# Tuning a two-helix minibinder against a MIP18 family protein

The surface this binder covers is part helix and part loop. The target's helices offer small hydrophobic side chains bordered by lysines and an arginine, while its loops add a methionine, an isoleucine and several hydrogen-bond partners. The target is a eukaryotic MIP18 family-like domain-containing protein, and the binder has 63 residues.

Target sequence: MDNPSPKVYVTRARTTGAASRGARGREESREDGRDAFDAREIFEHVRDINDPEHPHSLEALGVVREGDIAVDDSKNRVKVEFTPTVPHCSMATLIGLSIRVRLLRTLPRRFKVDVLIAPGTHTSEKAVNKQLNDKERVAAALENANLLEKVDLCLSGKTAI

Starting binder: SREERRRRLWAEYHEEQDRLFDEYEEELEGVSDGEEAEFFLEHLEEMLEVFDEFIERFREINQ

Co-folded model of the target and the binder:
């Protein structure tokens, strides 16, 4: 048992916007032929990522929320803000990298993805956000096998602890 | 007690991670982008080493 235990929230029932919009999107696709992404669908991609230090999903810990996701499909832009469980969370970069890797693997390549700590929720958010949004530094970091292993554990719903 | 040992371990771990991050932030003052990138990668390696050591000790307590 963690000490102190992080606050854990009740998760919502899974909603697959792609499946729902698939039926409606067929009607609308007569107009433009594309089923647009929205914040709900992006949330479905990231909500089950596990925290690296606790055996809970990012949704369950309140780290990611649908309301903190912005999507502009017409401009191929996705922004995900996340909130570490404490203001000095040492794992904020690892969480951000896990979100980036999940979205890189699951979204169409046309999307530019920004992953940011929600403003005012971390003591070092400026430094962490600078690193998370530097593609060359992210790529260099992910060449570290230990880091990638930790990321893959989070993406598989596991924790090292 | 086992619970007390876990609490002490978490506290030591957080202190060490905070210390590493504070050192990293101090190293970034007045440095070039190239130096900043190197310090970032070094910090990640140090953070992961501390985390791996914590994991090992945490598992030992729970045996």
């Amino acid at each position: 048992m963690d000490n102190p235990s992080p606050k854990v929230y009740v998760t919502r029932a899974r909603t697959t916007g792609a499946a729902s919009r698939g039926a409606r999107g067929r009607e609308e696709s007569r107009e433009d032929g594309r089923d647009a992404f929205d914040a709900r669908e992006i949330f479905e991609h990231v909500r089950d990522i596990n925290d690296p230090e606790h055996p809970h999903s990012l949704e369950a810990l309140g780290v990611v929320r649908e309301g903190d996701i912005a999507v502009d499909d017409s401009k191929n832009r996705v922004k995900v803000e996340f909130t570490p469980t404490v203001p000095h969370c040492s794992m904020a970069t690892l969480i951000g990298l896990s979100i980036r890797v999940r979205l890189l693997r699951t979204l169409p390549r046309r999307f530019k993805v920004d992953v940011l700590i929600a403003p005012g929720t971390h003591t070092s958010e400026k430094a962490v956000n600078k690193q998370l949004n530097d593609k060359e530094r992210v790529a260099a970091a992910l060449e570290n096998a230990n880091l990638l292993e930790k990321v893959d554990l989070c993406l598989s719903g596991k924790t090292a602890i | 007690s086992r619970e007390e040992r876990r609490r002490r371990l978490w506290a030591e771990y957080h202190e060490e991670q905070d210390r590493l991050f504070d050192e990293y932030e101090e190293e970034l003052e007045g440095v070039s982008d190239g130096e900043e990138a190197e310090f970032f990668l070094e910090h990640l390696e140090e953070m992961l080493e501390v985390f791996d050591e914590f994991i090992e000790r945490f598992r030992e307590i729970n045996q």

Each trial applies a few swaps to the baseline, the best binder so far. All structures and outcomes here are computed, and none is measured.

## Trial 1: D33Y+E36Y+L48K

The binder's D33 makes a backbone hydrogen bond with target R137, E36 forms salt bridges with target K130 and R137, and L48 rests on target N146 and L147.

This variant is predicted to bind far worse. It has no reliable pose, but losing the salt bridges and putting a charge against a leucine are both plausible costs.

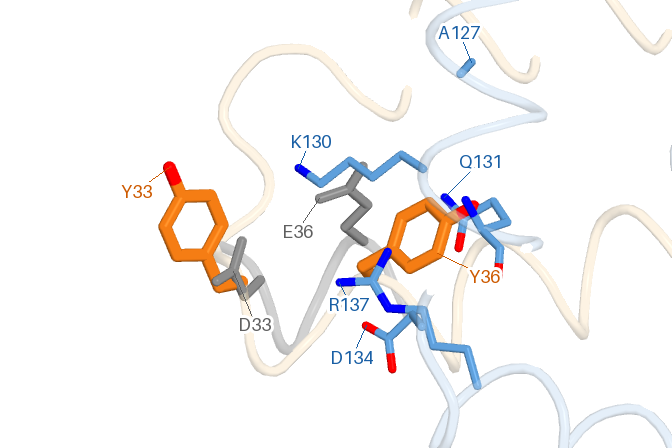
E36Y and D33Y, overlaid on the earlier pose, with old side chains gray, new ones orange and target residues, including K130 and R137, blue. Only one of the repeated predictions is pictured each time, with dashes for its possible hydrogen bonds; the text goes by what most predictions agree on, which may be fewer bonds.

## Trial 2: W10Y+H43F

Binder W10 lies against target E53 and I161, while H43 has no consistent partner.

The pair is predicted to be deleterious. The binder cannot be placed with confidence, so contacts cannot say which swap is responsible.

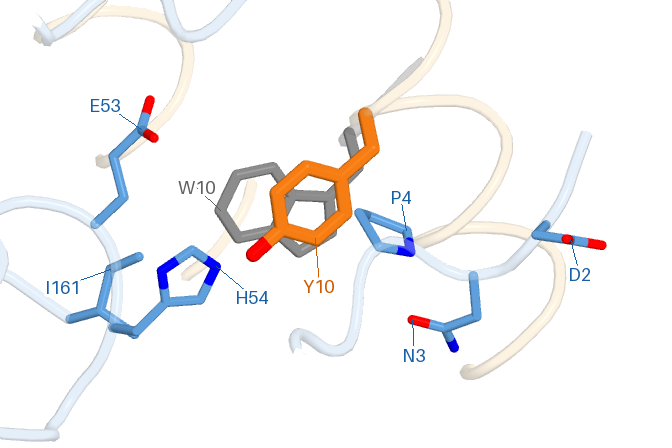
W10Y near target P4, E53, H54 and I161.

## Trial 3: R6L+A37L+F58Y

In the binder, R6 makes no lasting contact, A37 meets target R137, and F58 sits on target I161.

Predicted binding improves, and all three swaps enter the baseline. L37 reaches target E136 as well as R137, Y58 stays on target I161, and L6 remains unengaged. Nearby contacts shift, and binder D33 loses its backbone hydrogen bond. Leucine may help by covering the carbon stems of charged side chains, though its effect is not isolated.

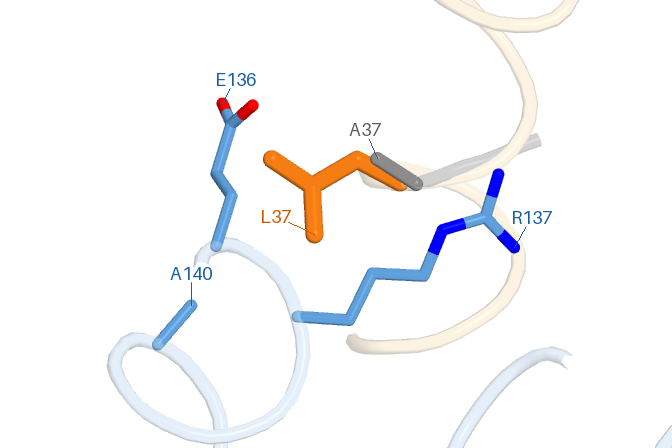
A37L beside target E136, R137 and A140.

## Trial 4: F21Q+L37K+I55F

Three hydrophobic binder residues change: F21 on target S124, L37 on target E136 and R137, and I55 on target A160 and I161.

The combination is predicted to be strongly deleterious, and no dependable pose emerges. Repulsion between the new lysine and target R137 is one possible cause.

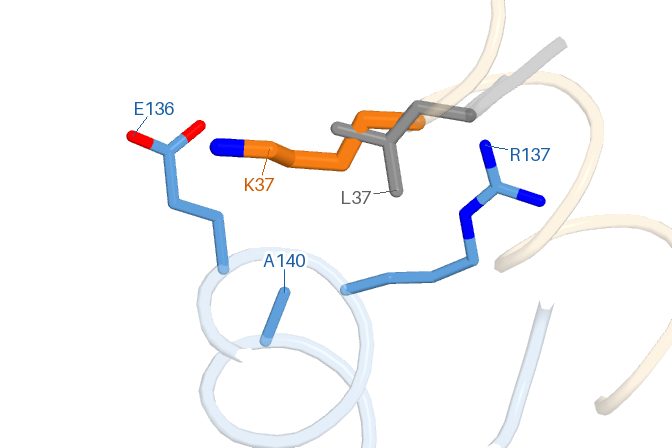
L37K with target E136, R137 and A140.

## Trial 5: W10Y+F51Y

Binder W10 touches target E53, H54 and I161, and F51 touches target E53, M91 and K150.

With two tyrosines, the design is predicted to bind better and becomes the baseline. Y10 lies against target P4 and H54 and hydrogen-bonds to the backbone of target E53. Y51 keeps target M91 and K150 and bonds to the backbone of target P52.

Tyrosine probably suits this loop because it can pack while satisfying exposed backbone groups. Since W10Y also appears in trial 2, its value may depend on its companion, or F51Y may supply the gain.

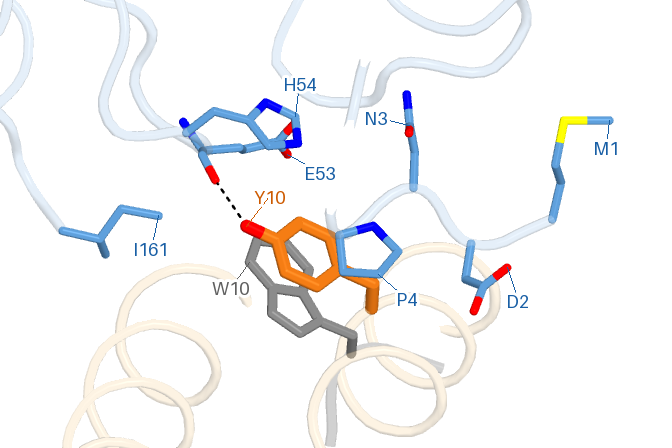
W10Y among target N3, P4, E53 and H54.

## Trial 6: Y24G+Y51D

Binder Y24 only grazes target Q131 and R137, whereas Y51 engages target P52, M91 and K150.

Predicted binding falls sharply, leaving no trustworthy pose. Aspartate probably cannot replace the ring's packing or reach, and glycine may weaken the first helix.

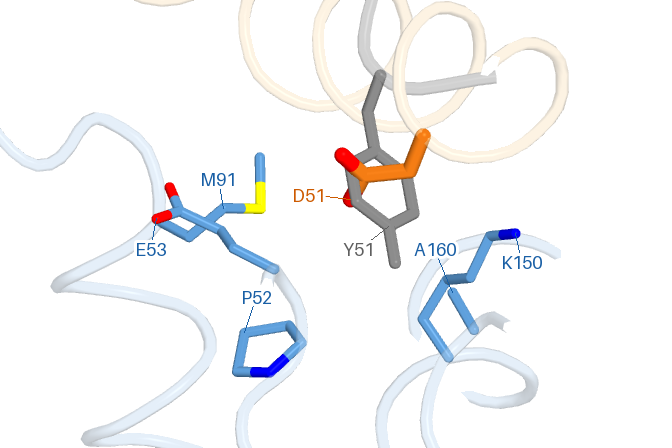
Y51D near target P52, M91 and K150.

## Trial 7: Q17Y+F40Y

The binder's Q17 rests on target S90, and F40 on target Q131 and A141.

The swaps are predicted to be neutral together, so the baseline stays. Y17 keeps the same partner, Y40 meets target Q131 and R137, and binder H14 gains hydrogen bonds to target H88 and S90. The extra contacts bring no net benefit, perhaps because the swaps offset each other.

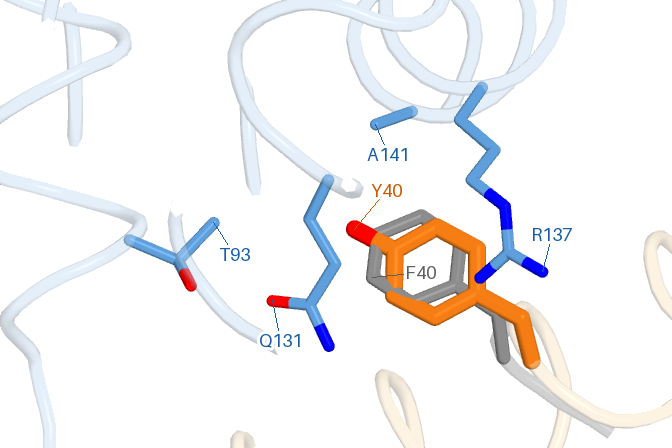
F40Y with target T93, Q131, R137 and A141.

## Trial 8: F21G+E27A

Binder F21 leans on target S124, and E27 has no regular contact.

Predicted binding is essentially unchanged, and neither swap is kept. Neither new residue engages the target, which suggests that a large ring against this small polar serine contributes little.

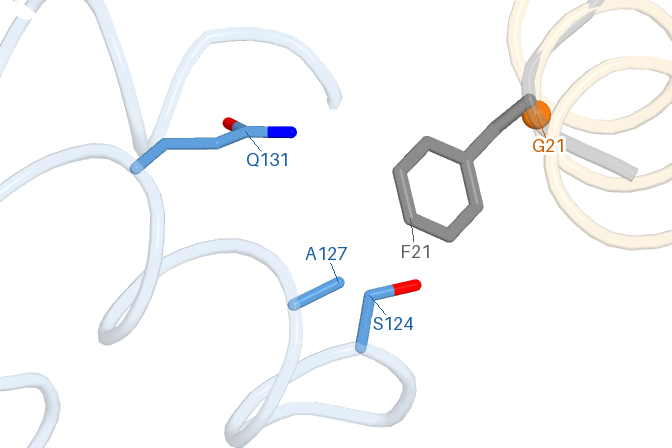
F21G near target S124, A127 and Q131.

## Trial 9: Q17S+L41F

Here binder Q17 starts against target S90, and L41 against target A140.

The variant is predicted to bind worse. Yet S17 hydrogen-bonds to target S90, and F41 covers target A140 and A141. Binder L37 loses target E136, which may signal crowding by the ring, but the contacts give no clear explanation.

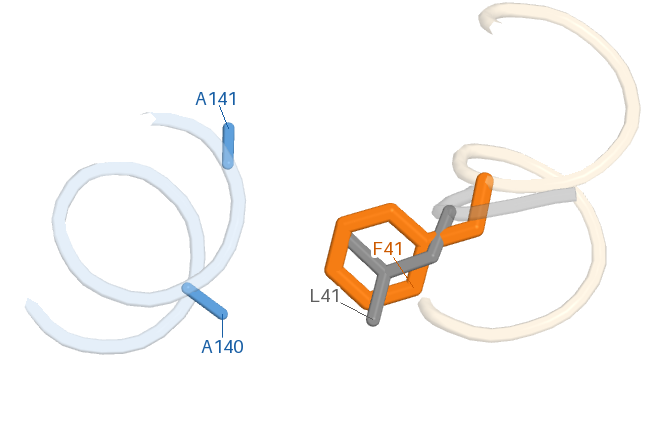
L41F beside target A140 and A141.

## Trial 10: F40Y+R59K

Binder F40 contacts target Q131 and A141, while R59 hydrogen-bonds to the backbone of target A160.

This pair is predicted to be beneficial, and both swaps carry forward. Y40 adds target R137 to its partners, K59 merely brushes target A160, and binder F54 gains target E53. Broader packing by the tyrosine is a plausible reason, although F40Y is never tested alone and its pairing in trial 7 is neutral.

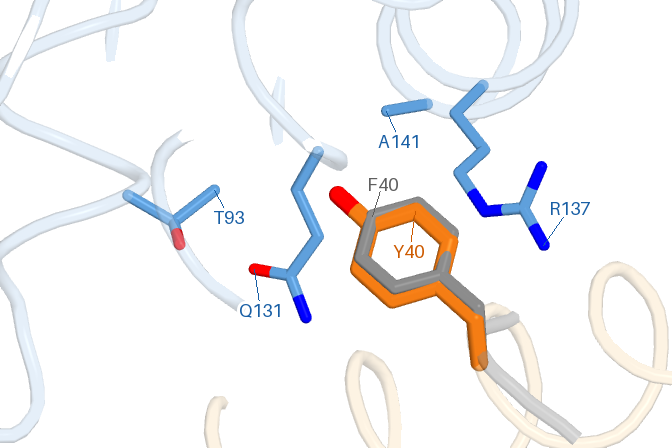
F40Y among target T93, Q131, R137 and A141.

## Trial 11: H43F+M47F

The binder's H43 has no stable partner, and M47 lies on target M91.

The new design is predicted to bind worse. F43 stays unengaged, while F47 touches target S90 and M91. A rigid ring may fit this loop less comfortably than flexible methionine, though the contacts alone do not show it.

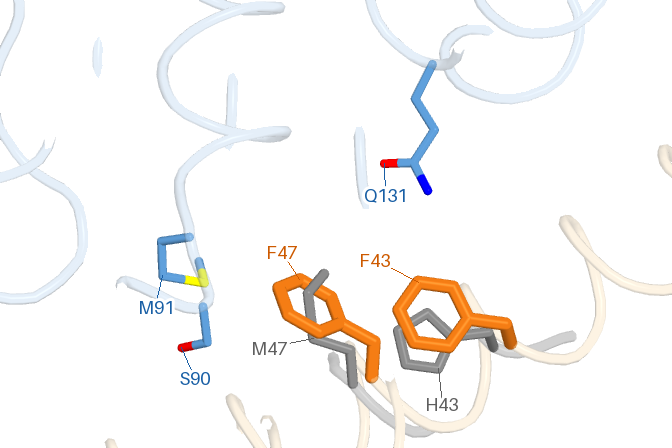
M47F and H43F with target S90, M91 and Q131.

## Trial 12: R2K+Q17Y+M47F

Binder R2 makes no persistent contact. Q17 and M47 sit on neighboring target residues, S90 and M91.

The set is predicted to be highly deleterious, and its pose is uncertain. Two new rings aimed at one short stretch of loop may be too bulky.

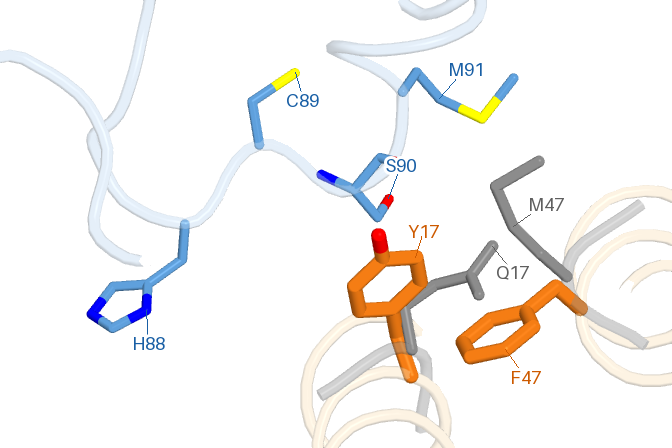
Q17Y and M47F, overlaid on the earlier pose, beside target H88 through M91.

## Trial 13: M47F+E56R

Binder M47, on target M91, now changes alongside E56, which has no steady partner.

Predicted binding weakens. F47 only skims target M91, R56 finds no partner, and binder Y40 loses target A141. A loss with yet another companion casts suspicion on M47F.

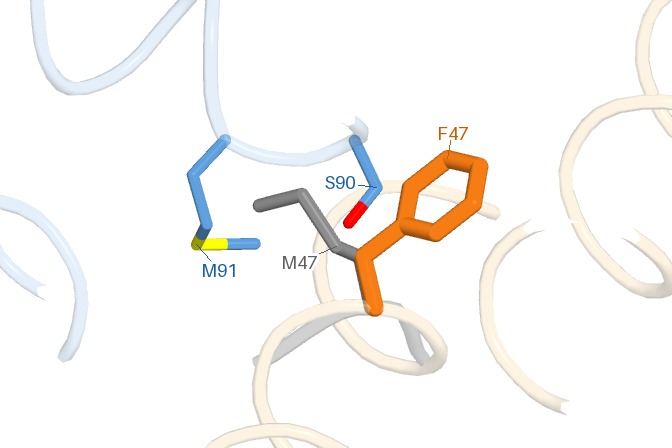
M47F next to target S90 and M91.

## Trial 14: Q17Y+M47F

The binder residues facing target S90 and M91 change together, this time with R2 left in place.

The design is predicted to bind far worse, so a large loss does not require R2K. Y17 bonds to the backbone of target S90 and spreads onto target M91, while F47 loses steady contact. The rings appear to compete for the same space.

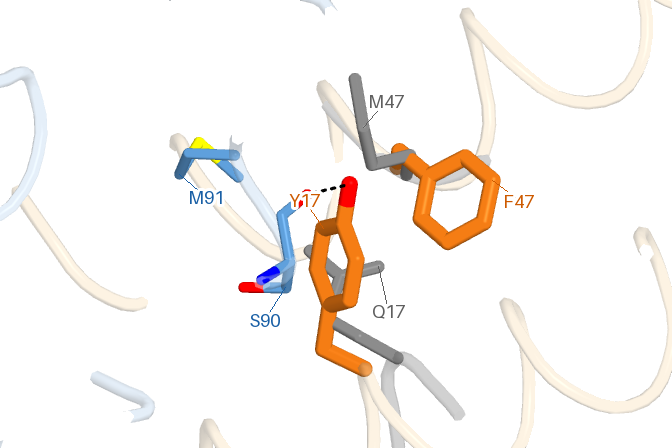
Q17Y and M47F with target S90 and M91.

## Trial 15: A11L+Y13S

Binder A11 barely reaches target M1. Y13 lies against target E53 and hydrogen-bonds to both it and target S90.

These swaps are predicted to be deleterious. L11 only brushes target D2, S13 has no lasting contact, and binder M47 loses target M91. New hydrogen bonds from binder H14 and Q17 apparently cannot replace the tyrosine's bridge between two loops.

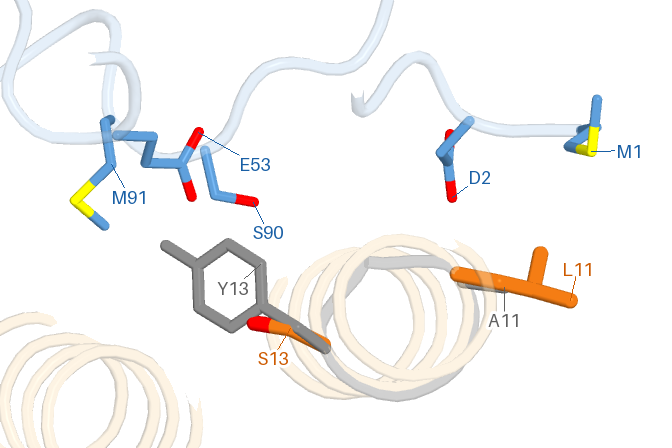
Y13S and A11L near target M1, D2, E53 and S90.

## Trial 16: Y13H+L44Y

Binder Y13 links target E53 and S90, and L44 nestles against target A141 and L147.

Much worse binding is predicted. H13 keeps only the hydrogen bond to target E53. Y44 meets target T93 and L147 and bonds to the backbone of target L94, but binder Y40 loses target R137 and A141, and binder M47 leaves target M91. The larger residue may displace its neighbors, compounding the broken bridge.

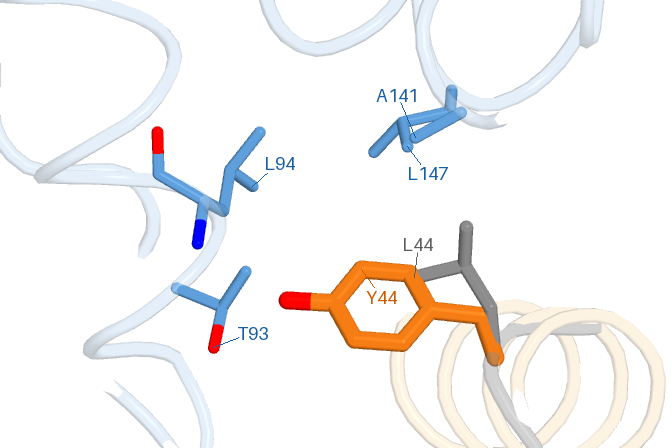
L44Y among target T93, L94, A141 and L147.

## Trial 17: R7Y+Y24I

Both binder residues make glancing contacts, R7 with target P4 and Y24 with target Q131.

The pair is predicted to bind worse. Y7 settles on target P4, while I24 has no consistent partner. These small changes do not explain the loss, though isoleucine's branched side chain may suit this stretch of helix poorly.

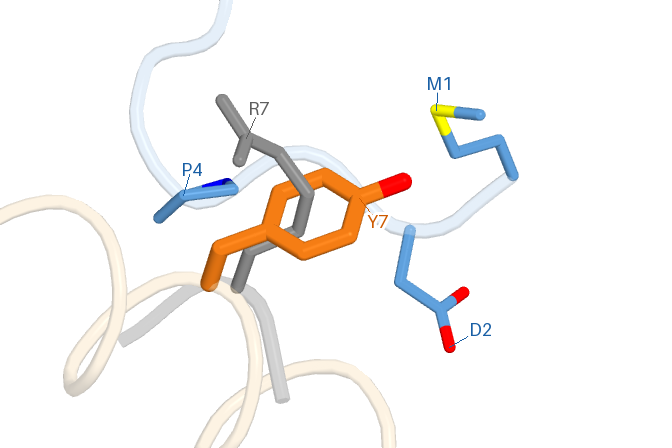
R7Y near target M1, D2 and P4.

## Trial 18: R7K+E36K

Binder R7 grazes target P4, and E36 forms salt bridges with target K130 and R137.

The predicted effect is neutral, and the baseline stands. K7 lightly touches target D2 and P4, and K36 just reaches target R137. The salt bridges may be worth little because water competes for them, or a new contact between binder A11 and target D2 may compensate.

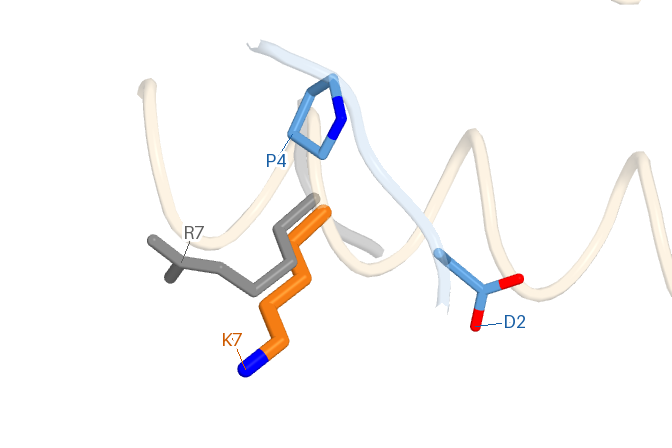
R7K beside target D2 and P4.

## Trial 19: Q17Y+L41T

Binder Q17 sits against target S90, and L41 covers target A140.

Together the swaps are predicted to be deleterious. Y17 bonds to the backbone of target S90, but binder Y13 loses its bond to that serine, and T41 hardly meets target A140. Either the disturbed bridge or the thinner hydrophobic cover could be responsible.

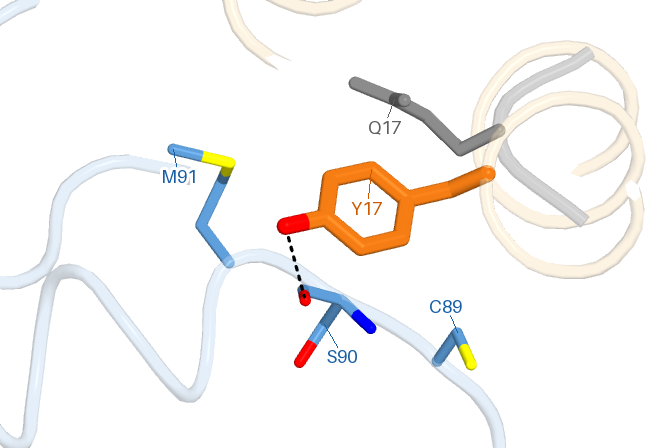
Q17Y with target C89, S90 and M91.

## The final design

The best design comes from trial 10 and carries R6L+W10Y+A37L+F40Y+F51Y+F58Y+R59K. It is predicted to bind far better than the start, with a confidently modelled interface.

Final binder: SREERLRRLYAEYHEEQDRLFDEYEEELEGVSDGEELEFYLEHLEEMLEVYDEFIERYKEINQ

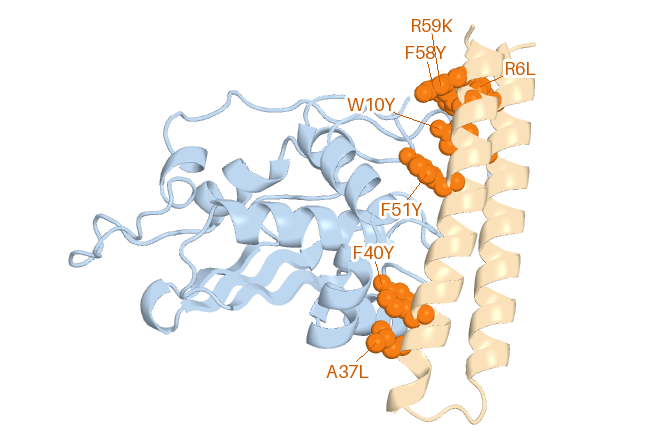
The final complex, with the target pale blue, the binder pale orange and side chains that differ from the start as orange spheres.

## What this target wants

Because the swaps come in groups, preferences at single positions are inferences. Along the target loop from P52 to H54, the predictions favor tyrosines that both pack and hydrogen-bond: binder Y10 and Y51 reach the backbone, and Y13 bridges target E53 and S90.

Against the target's helices, they favor medium-sized hydrophobic side chains. Binder leucines 37, 41, 44 and 48 cover a strip that includes target R137, A140, A141 and L147, with binder Y40 alongside. Target S90 and M91 seem best served by the binder's flexible Q17 and M47, while binder I55 and Y58 cover target I161. Binder F21 and the salt bridges of E36 look more dispensable.

The predictions argue against rings at binder positions 41, 44 and 47, and especially at 17 and 47 together. They also disfavor shrinking Y13 or Y51 and putting lysine at 37 or 48. An added hydrogen bond seems to pay off here only when the main packing around it survives.